Mutating a nanobody against a polymerase beta nucleotidyltransferase domain

The target is a polymerase beta nucleotidyltransferase domain-containing protein from Saganbacteria, and the sequence used here may be just one domain of it. Its site spans loops, strands and helices, with a cluster of aspartates beside a partly hydrophobic surface. All structures and binding effects below are computed predictions, and none is an experimental measurement.

Target: MVNPASEKILSDVKVIVLRVILNYLPQKNVFIFLFGSQVSKEEFSASDIDVGLLCDDKVDNSILVKIKDEIAEKVRTLRHIDLIDFNTVNDKLFLESALRRIIIWHETPKSKIYLDNLKKRLGV

Starting nanobody: DVQLVESGGGLVQPGGSLRLSCAASESIFRRSLMAWYRQGPGEQRELVAVIDSDGGTNYADSVKGRFTISRDNAKNMVYLLMSNLRPEDTAVYYCNRPYGSPWGQGTQVTVSS

This is the structural model for those sequences.
Amino acid sequence: MVNPASEKILSDVKVIVLRVILNYLPQKNVFIFLFGSQVSKEEFSASDIDVGLLCDDKVDNSILVKIKDEIAEKVRTLRHIDLIDFNTVNDKLFLESALRRIIIWHETPKSKIYLDNLKKRLGV
Amino acid sequence: DVQLVESGGGLVQPGGSLRLSCAASESIFRRSLMAWYRQGPGEQRELVAVIDSDGGTNYADSVKGRFTISRDNAKNMVYLLMSNLRPEDTAVYYCNRPYGSPWGQGTQVTVSS
């Protein structure tokens, strides 16, 4: 029972987020997913939008900052958008908790395995 | 201003219990994953417990079975119930979103005989 207005906002955010990330990382296989607080339309409309990013290696911090800044500039919503490079995640507990429920926003044939490889490396 | 306020620490004997509290501003608490960390003298801050917005929990092996994380979404509160405390649990305890900033001042837990 997703509120049509909330679905529209999430879809608009997804389009912007994907466009910005892929523009900054045009030759990379990336895996992009929604995690954290989500699911019900009431919860979703009030909660942060937590986005996970995985490439073959860590994204350069200067590029990650530019991506975050451009997303914040272009997304016209009151919701906070958190972008986390999961190659910087070293905590098994955080990974297990974050991955309990995810929605895949973007993947390629090569990048679809990046999350599984991270899970194996951290024993998740 | 975004604030995290930890409380409930103190001096306790081995085998004792303490309940830590964390008051988080609505902007931090906003149905995110919340966590307790600790930092012992000269050590790096380590993650000890995580709780998701639906109440699912996970614990570091060193505290599993002894510590319980919980949250009250209506009050924007996170708690850590610590039982059977050991000297190696001595640390400053912090709450935050995982990989979040800024940090609160923390609350000192000292376990000594």

Residues are numbered sequentially along each chain, with no antibody numbering scheme. Each round puts one mutation into the best design so far and compares the result with that design.

1. R31K, in CDR1, is expected to leave affinity about the same. The binder's Arg31 rests against target Ser47 and hydrogen bonds through its backbone to target Ser37. Lysine gives these up for a salt bridge with target Asp48, while binder Tyr99 gains a hydrogen bond to the backbone of target Asp91. The exchange appears to be even, and Arg31 stays.

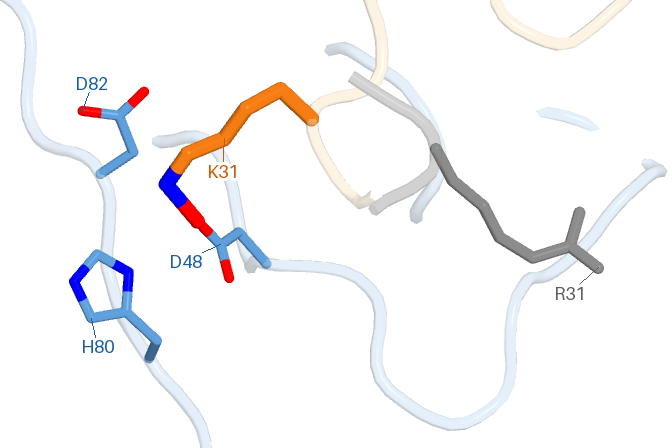
R31K near target Asp48, His80 and Asp82, with the old binder laid onto the new pose, the old side chain gray, the new one orange and target residues blue. In every panel, a dashed line is a polar contact in that particular model; the text follows the consensus of the predictions, so the two can differ.

2. With R30K, also in CDR1, little change in affinity is predicted. Arg30 lies against target Asp48 and His80 and forms a salt bridge with the aspartate, whereas lysine only contacts target Ala46. Losing the bridge at no evident cost suggests that it contributes little. The mutation is not kept.

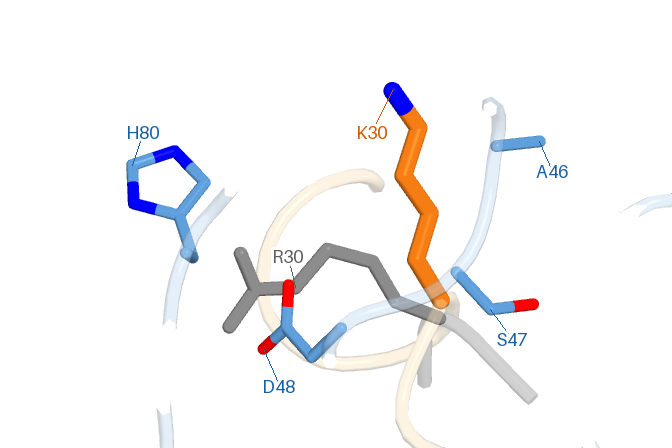
R30K with target Ala46, Ser47, Asp48 and His80.

3. N58M, in CDR2, is expected to reduce affinity. Asn58 sits against target Leu93 and hydrogen bonds to Glu96 in the same helix. Methionine could suit the leucine but cannot replace the amide as a hydrogen bond donor, which may explain the loss. The mutant has no reliable modelled pose, and Asn58 remains.

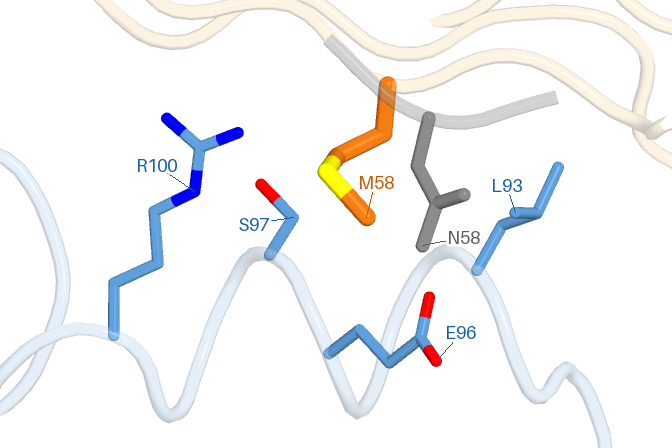
N58M with target Leu93, Glu96, Ser97 and Arg100.

4. Lower affinity is expected from S32R in CDR1. The small Ser32 only grazes target Ser37, Asp48 and Asp50. Arginine would complement those acids in charge, yet the model cannot place this mutant with confidence. There may be too little room for a long side chain, and the serine is retained.

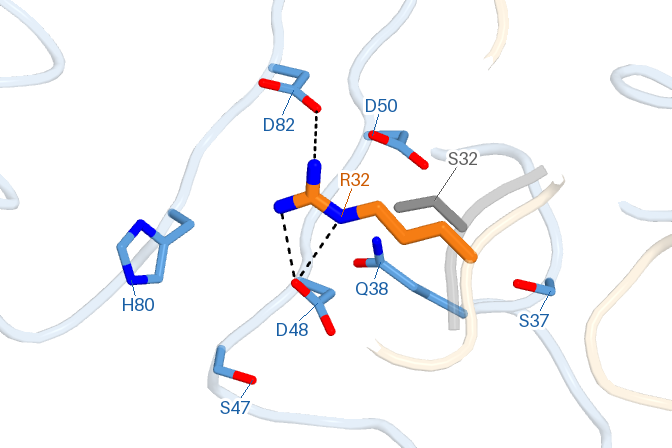
S32R with target Ser37, Asp48, Asp50, Asp82 and their neighbors.

5. R30I should have about the same affinity as the best design so far, according to the model. Isoleucine loses the arginine's contacts with target Asp48 and His80, salt bridge included, and finds no lasting partner. Together with round 2, this suggests that the interface depends little on this side chain. Arg30 stays, since nothing is gained.

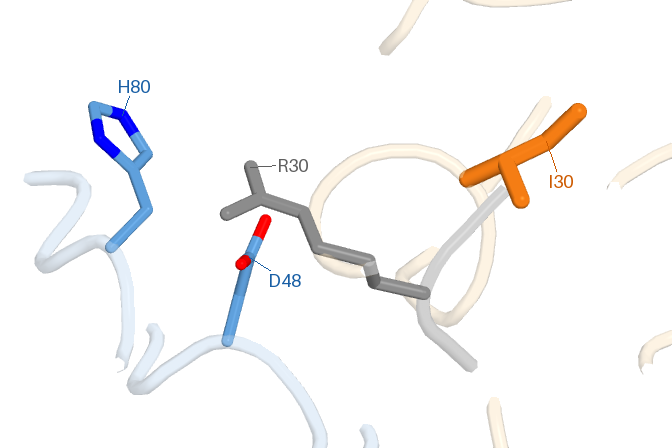
R30I with target Asp48 and His80.

6. Y99R, in CDR3, is expected to reduce affinity. Tyr99 nestles against target Val89 and Phe94 and hydrogen bonds to Asp91 and the backbone of Asn90. A tyrosine suits such a mixed surface, offering both a flat ring and polar groups. Flexible, charged arginine is probably a poor substitute for the ring, though its pose is too uncertain to show this. Tyr99 is retained.

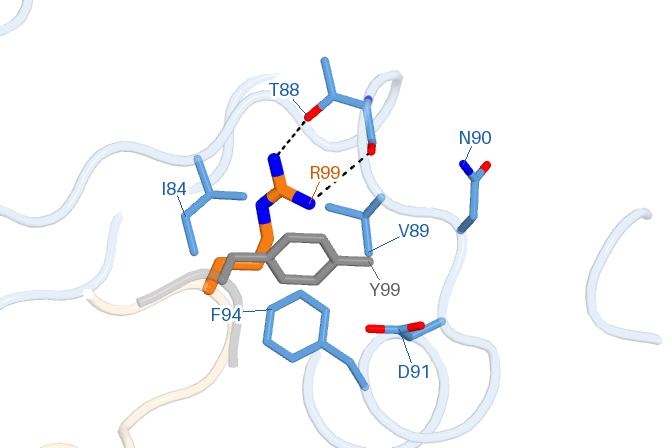
Y99R with target Ile84, Val89, Asn90, Asp91 and Phe94.

7. For V50P, in CDR2, the prediction is reduced affinity. The binder's Val50 contacts target Ser97, and the proline variant yields no trustworthy pose. This position normally lies in a nanobody beta strand, where proline removes a backbone hydrogen bond donor, so the problem may lie in the binder's own fold. The valine stays.

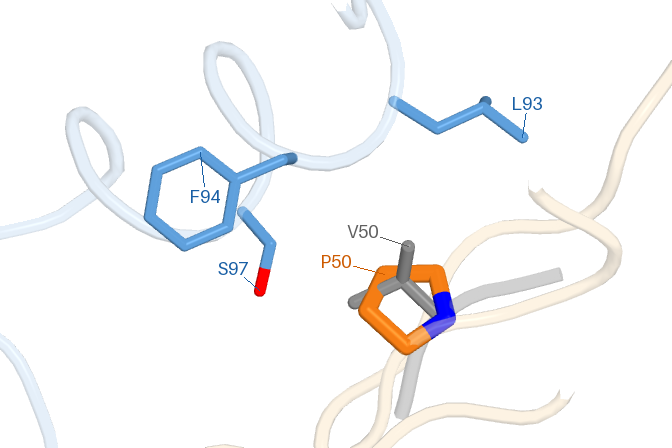
V50P with target Leu93, Phe94 and Ser97.

8. L33M, in CDR1, is expected to make little difference to affinity. Leu33 sits on target Phe94 and Ala98, and methionine, similarly sized and hydrophobic, sits on Phe94 and Ser97. Elsewhere, binder Asp54 trades its salt bridge with target Arg101 for a hydrogen bond to Ser40, and binder Tyr99 adds one to the backbone of target Asp91. Binder Arg30 and Val50 lose packing against target Asp48 and Ser97, respectively. These shifts seem to cancel, and the leucine remains.

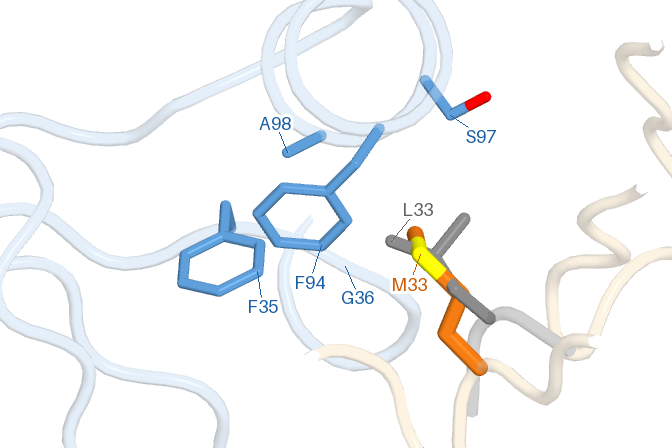
L33M with target Phe35, Gly36, Phe94, Ser97 and Ala98.

9. Predicted affinity is essentially unchanged by R97K in CDR3. The binder's Arg97 forms salt bridges with target Asp48 and Asp82, and lysine keeps both. Binder Tyr99 again picks up the hydrogen bond to the backbone of target Asp91. Either positive side chain apparently serves these acids, so the arginine is left in place.

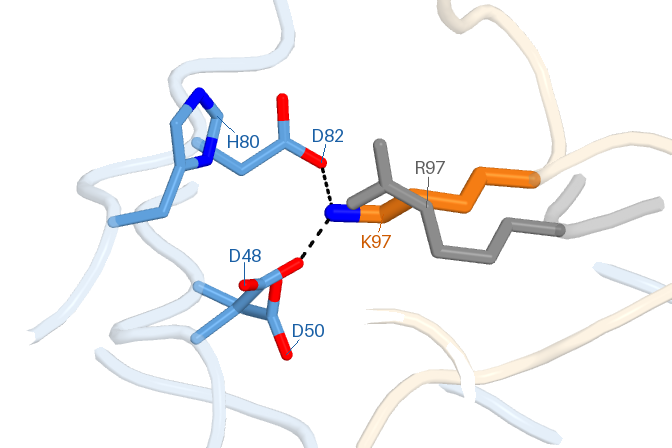
R97K with target Asp48, Asp50, His80 and Asp82.

10. S53P, in CDR2, is expected to be roughly neutral for affinity. Ser53 only brushes target Ser37, and proline brushes Gly36 instead, while binder Asn58 gains a hydrogen bond to target Ser97. This loop position seems to accept proline more readily than position 50 does, but the mutation is not carried forward.

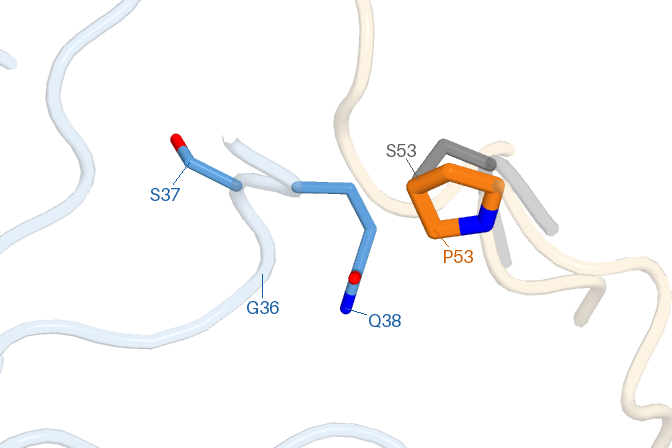
S53P with target Gly36, Ser37 and Gln38.

11. S32Y is expected to reduce affinity. It puts a bulky ring where serine lightly touches target Ser37, Asp48 and Asp50, and no dependable pose results. Arginine and tyrosine differ in chemistry but are both large, so crowding is a plausible common cause. Ser32 stays.

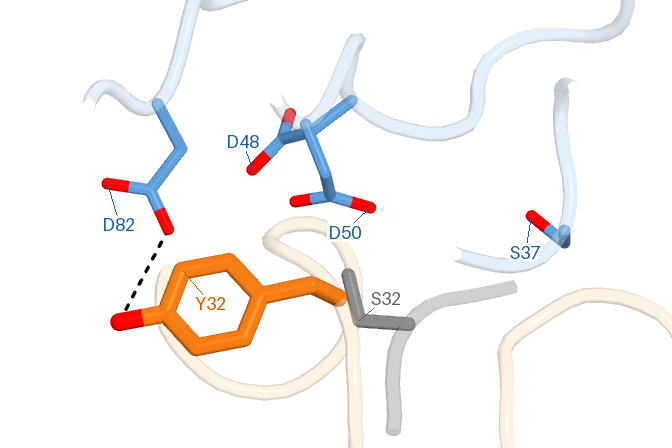
S32Y with target Ser37, Asp48, Asp50 and Asp82.

12. G100H, in CDR3, is expected to enhance affinity. The binder's Gly100 has no consistent contact with the target, whereas histidine leans on target Asp82 and hydrogen bonds to it. Binder Tyr99 also gains the hydrogen bond to the backbone of target Asp91, and framework Leu47 loses contact with target Phe94. Because that Tyr99 bond also appears in neutral rounds, the new Asp82 contact is the likelier source of the gain. This becomes the best design so far.

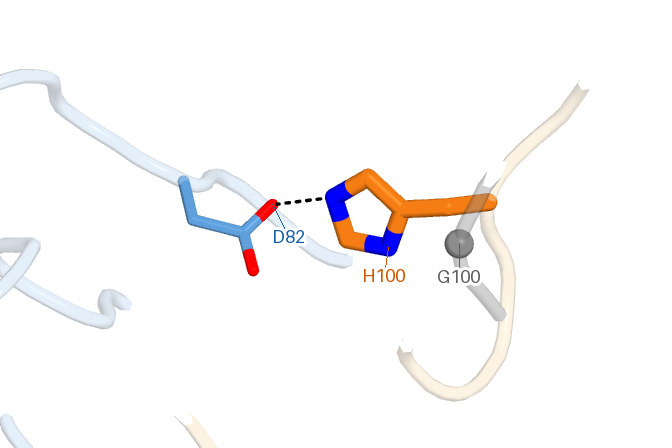
G100H with target Asp82.

13. H100K is expected to reduce affinity sharply. The histidine's hydrogen bond and packing with target Asp82 give way to an uncertain pose, even though lysine could in principle pair with an aspartate. The compact ring may fit where a long charged chain does not, particularly as binder Arg97 already engages that acid. His100 is kept.

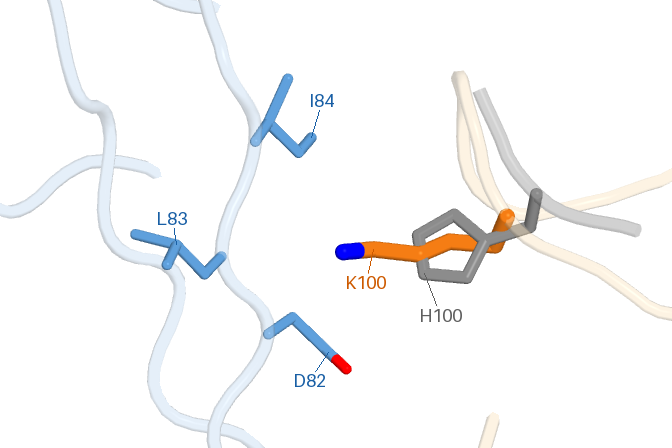
H100K with target Asp82, Leu83 and Ile84.

14. A large drop in affinity is expected with L33A. In the best design so far, Leu33 contacts target Phe35, Phe94, Ser97 and Ala98. Alanine is probably too short to fill this mostly hydrophobic space, and the complex is no longer modelled with confidence. The mutation is discarded.

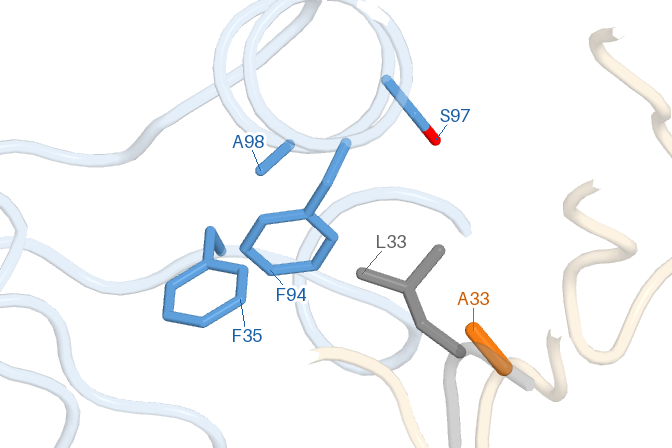
L33A with target Phe35, Phe94, Ser97 and Ala98.

15. L33Y is expected to enhance affinity. Tyrosine keeps the leucine's contacts with target Phe35, Phe94 and Ser97, loses Ala98, and reaches Gly36 and Asp50. New hydrogen bonds also join binder Ser32 to target Asp50, binder Ser53 to target Ser37, and binder Asn58 to the backbone of target Leu93. Set beside alanine and methionine, this suggests that the space needs bulk and is better filled by an aromatic ring. Tyr33 joins His100 in the best design so far.

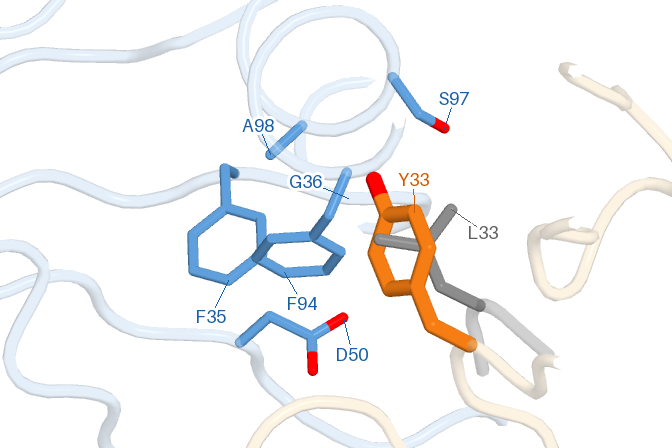
L33Y with target Phe35, Gly36, Asp50, Phe94, Ser97 and Ala98.

16. R31W is expected to enhance affinity. Arg31 by now only skims target Ser47 and Asp48, and tryptophan merely skims Asp48, so its own contacts do not explain the gain. Next door, binder Ser32 gains packing on target Gly36 and a hydrogen bond to Ser37, and binder Tyr33 trades target Asp50 for Ala98. Binder Ser53 loses its bond to target Ser37, and binder Arg97 loses packing against target Asp82 but keeps the salt bridge. Tryptophan may act indirectly by changing how CDR1 sits, and it is kept.

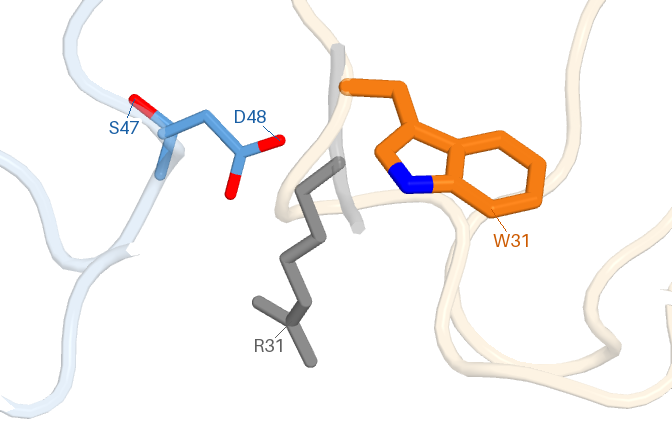
R31W with target Ser47 and Asp48.

The best design overall carries R31W, L33Y and G100H. Its predicted affinity is far better than that of the starting nanobody, and its interface is modelled with confidence.

Final nanobody: DVQLVESGGGLVQPGGSLRLSCAASESIFRWSYMAWYRQGPGEQRELVAVIDSDGGTNYADSVKGRFTISRDNAKNMVYLLMSNLRPEDTAVYYCNRPYHSPWGQGTQVTVSS

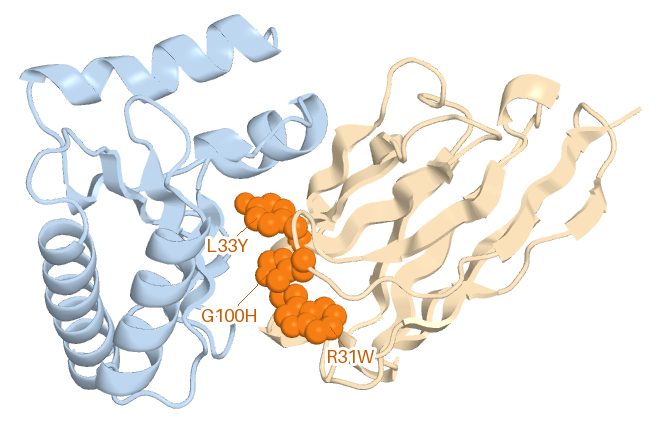
The whole final complex, with the target pale blue, the binder pale orange and the side chains that differ from the start as orange spheres.

So what does this target want? On its hydrophobic surface, the predictions favor aromatic side chains: binder Tyr33 against target Phe35, Phe94 and Ala98, and binder Tyr99 against target Val89 and Phe94, with hydrogen bonds to Asn90 and Asp91. At the aspartate cluster, they favor arginine or lysine at binder position 97 for target Asp48 and Asp82, histidine at 100 for Asp82, and a small serine at 32 for target Ser37 and Asp50. Binder Asn58 suits the helix bearing target Leu93 and Glu96, and binder Asp52 pairs with target Arg100, although that pairing is untested. Tryptophan is favored at binder position 31 for unclear reasons, while 30 and 53 tolerate the substitutions tried.

The predictions argue against large side chains at binder position 32, alanine at 33, proline at 50, methionine at 58, arginine at 99 and lysine at 100. Despite the acidic site, every added positive charge tried is expected to reduce affinity, so fit appears to matter more than extra charge.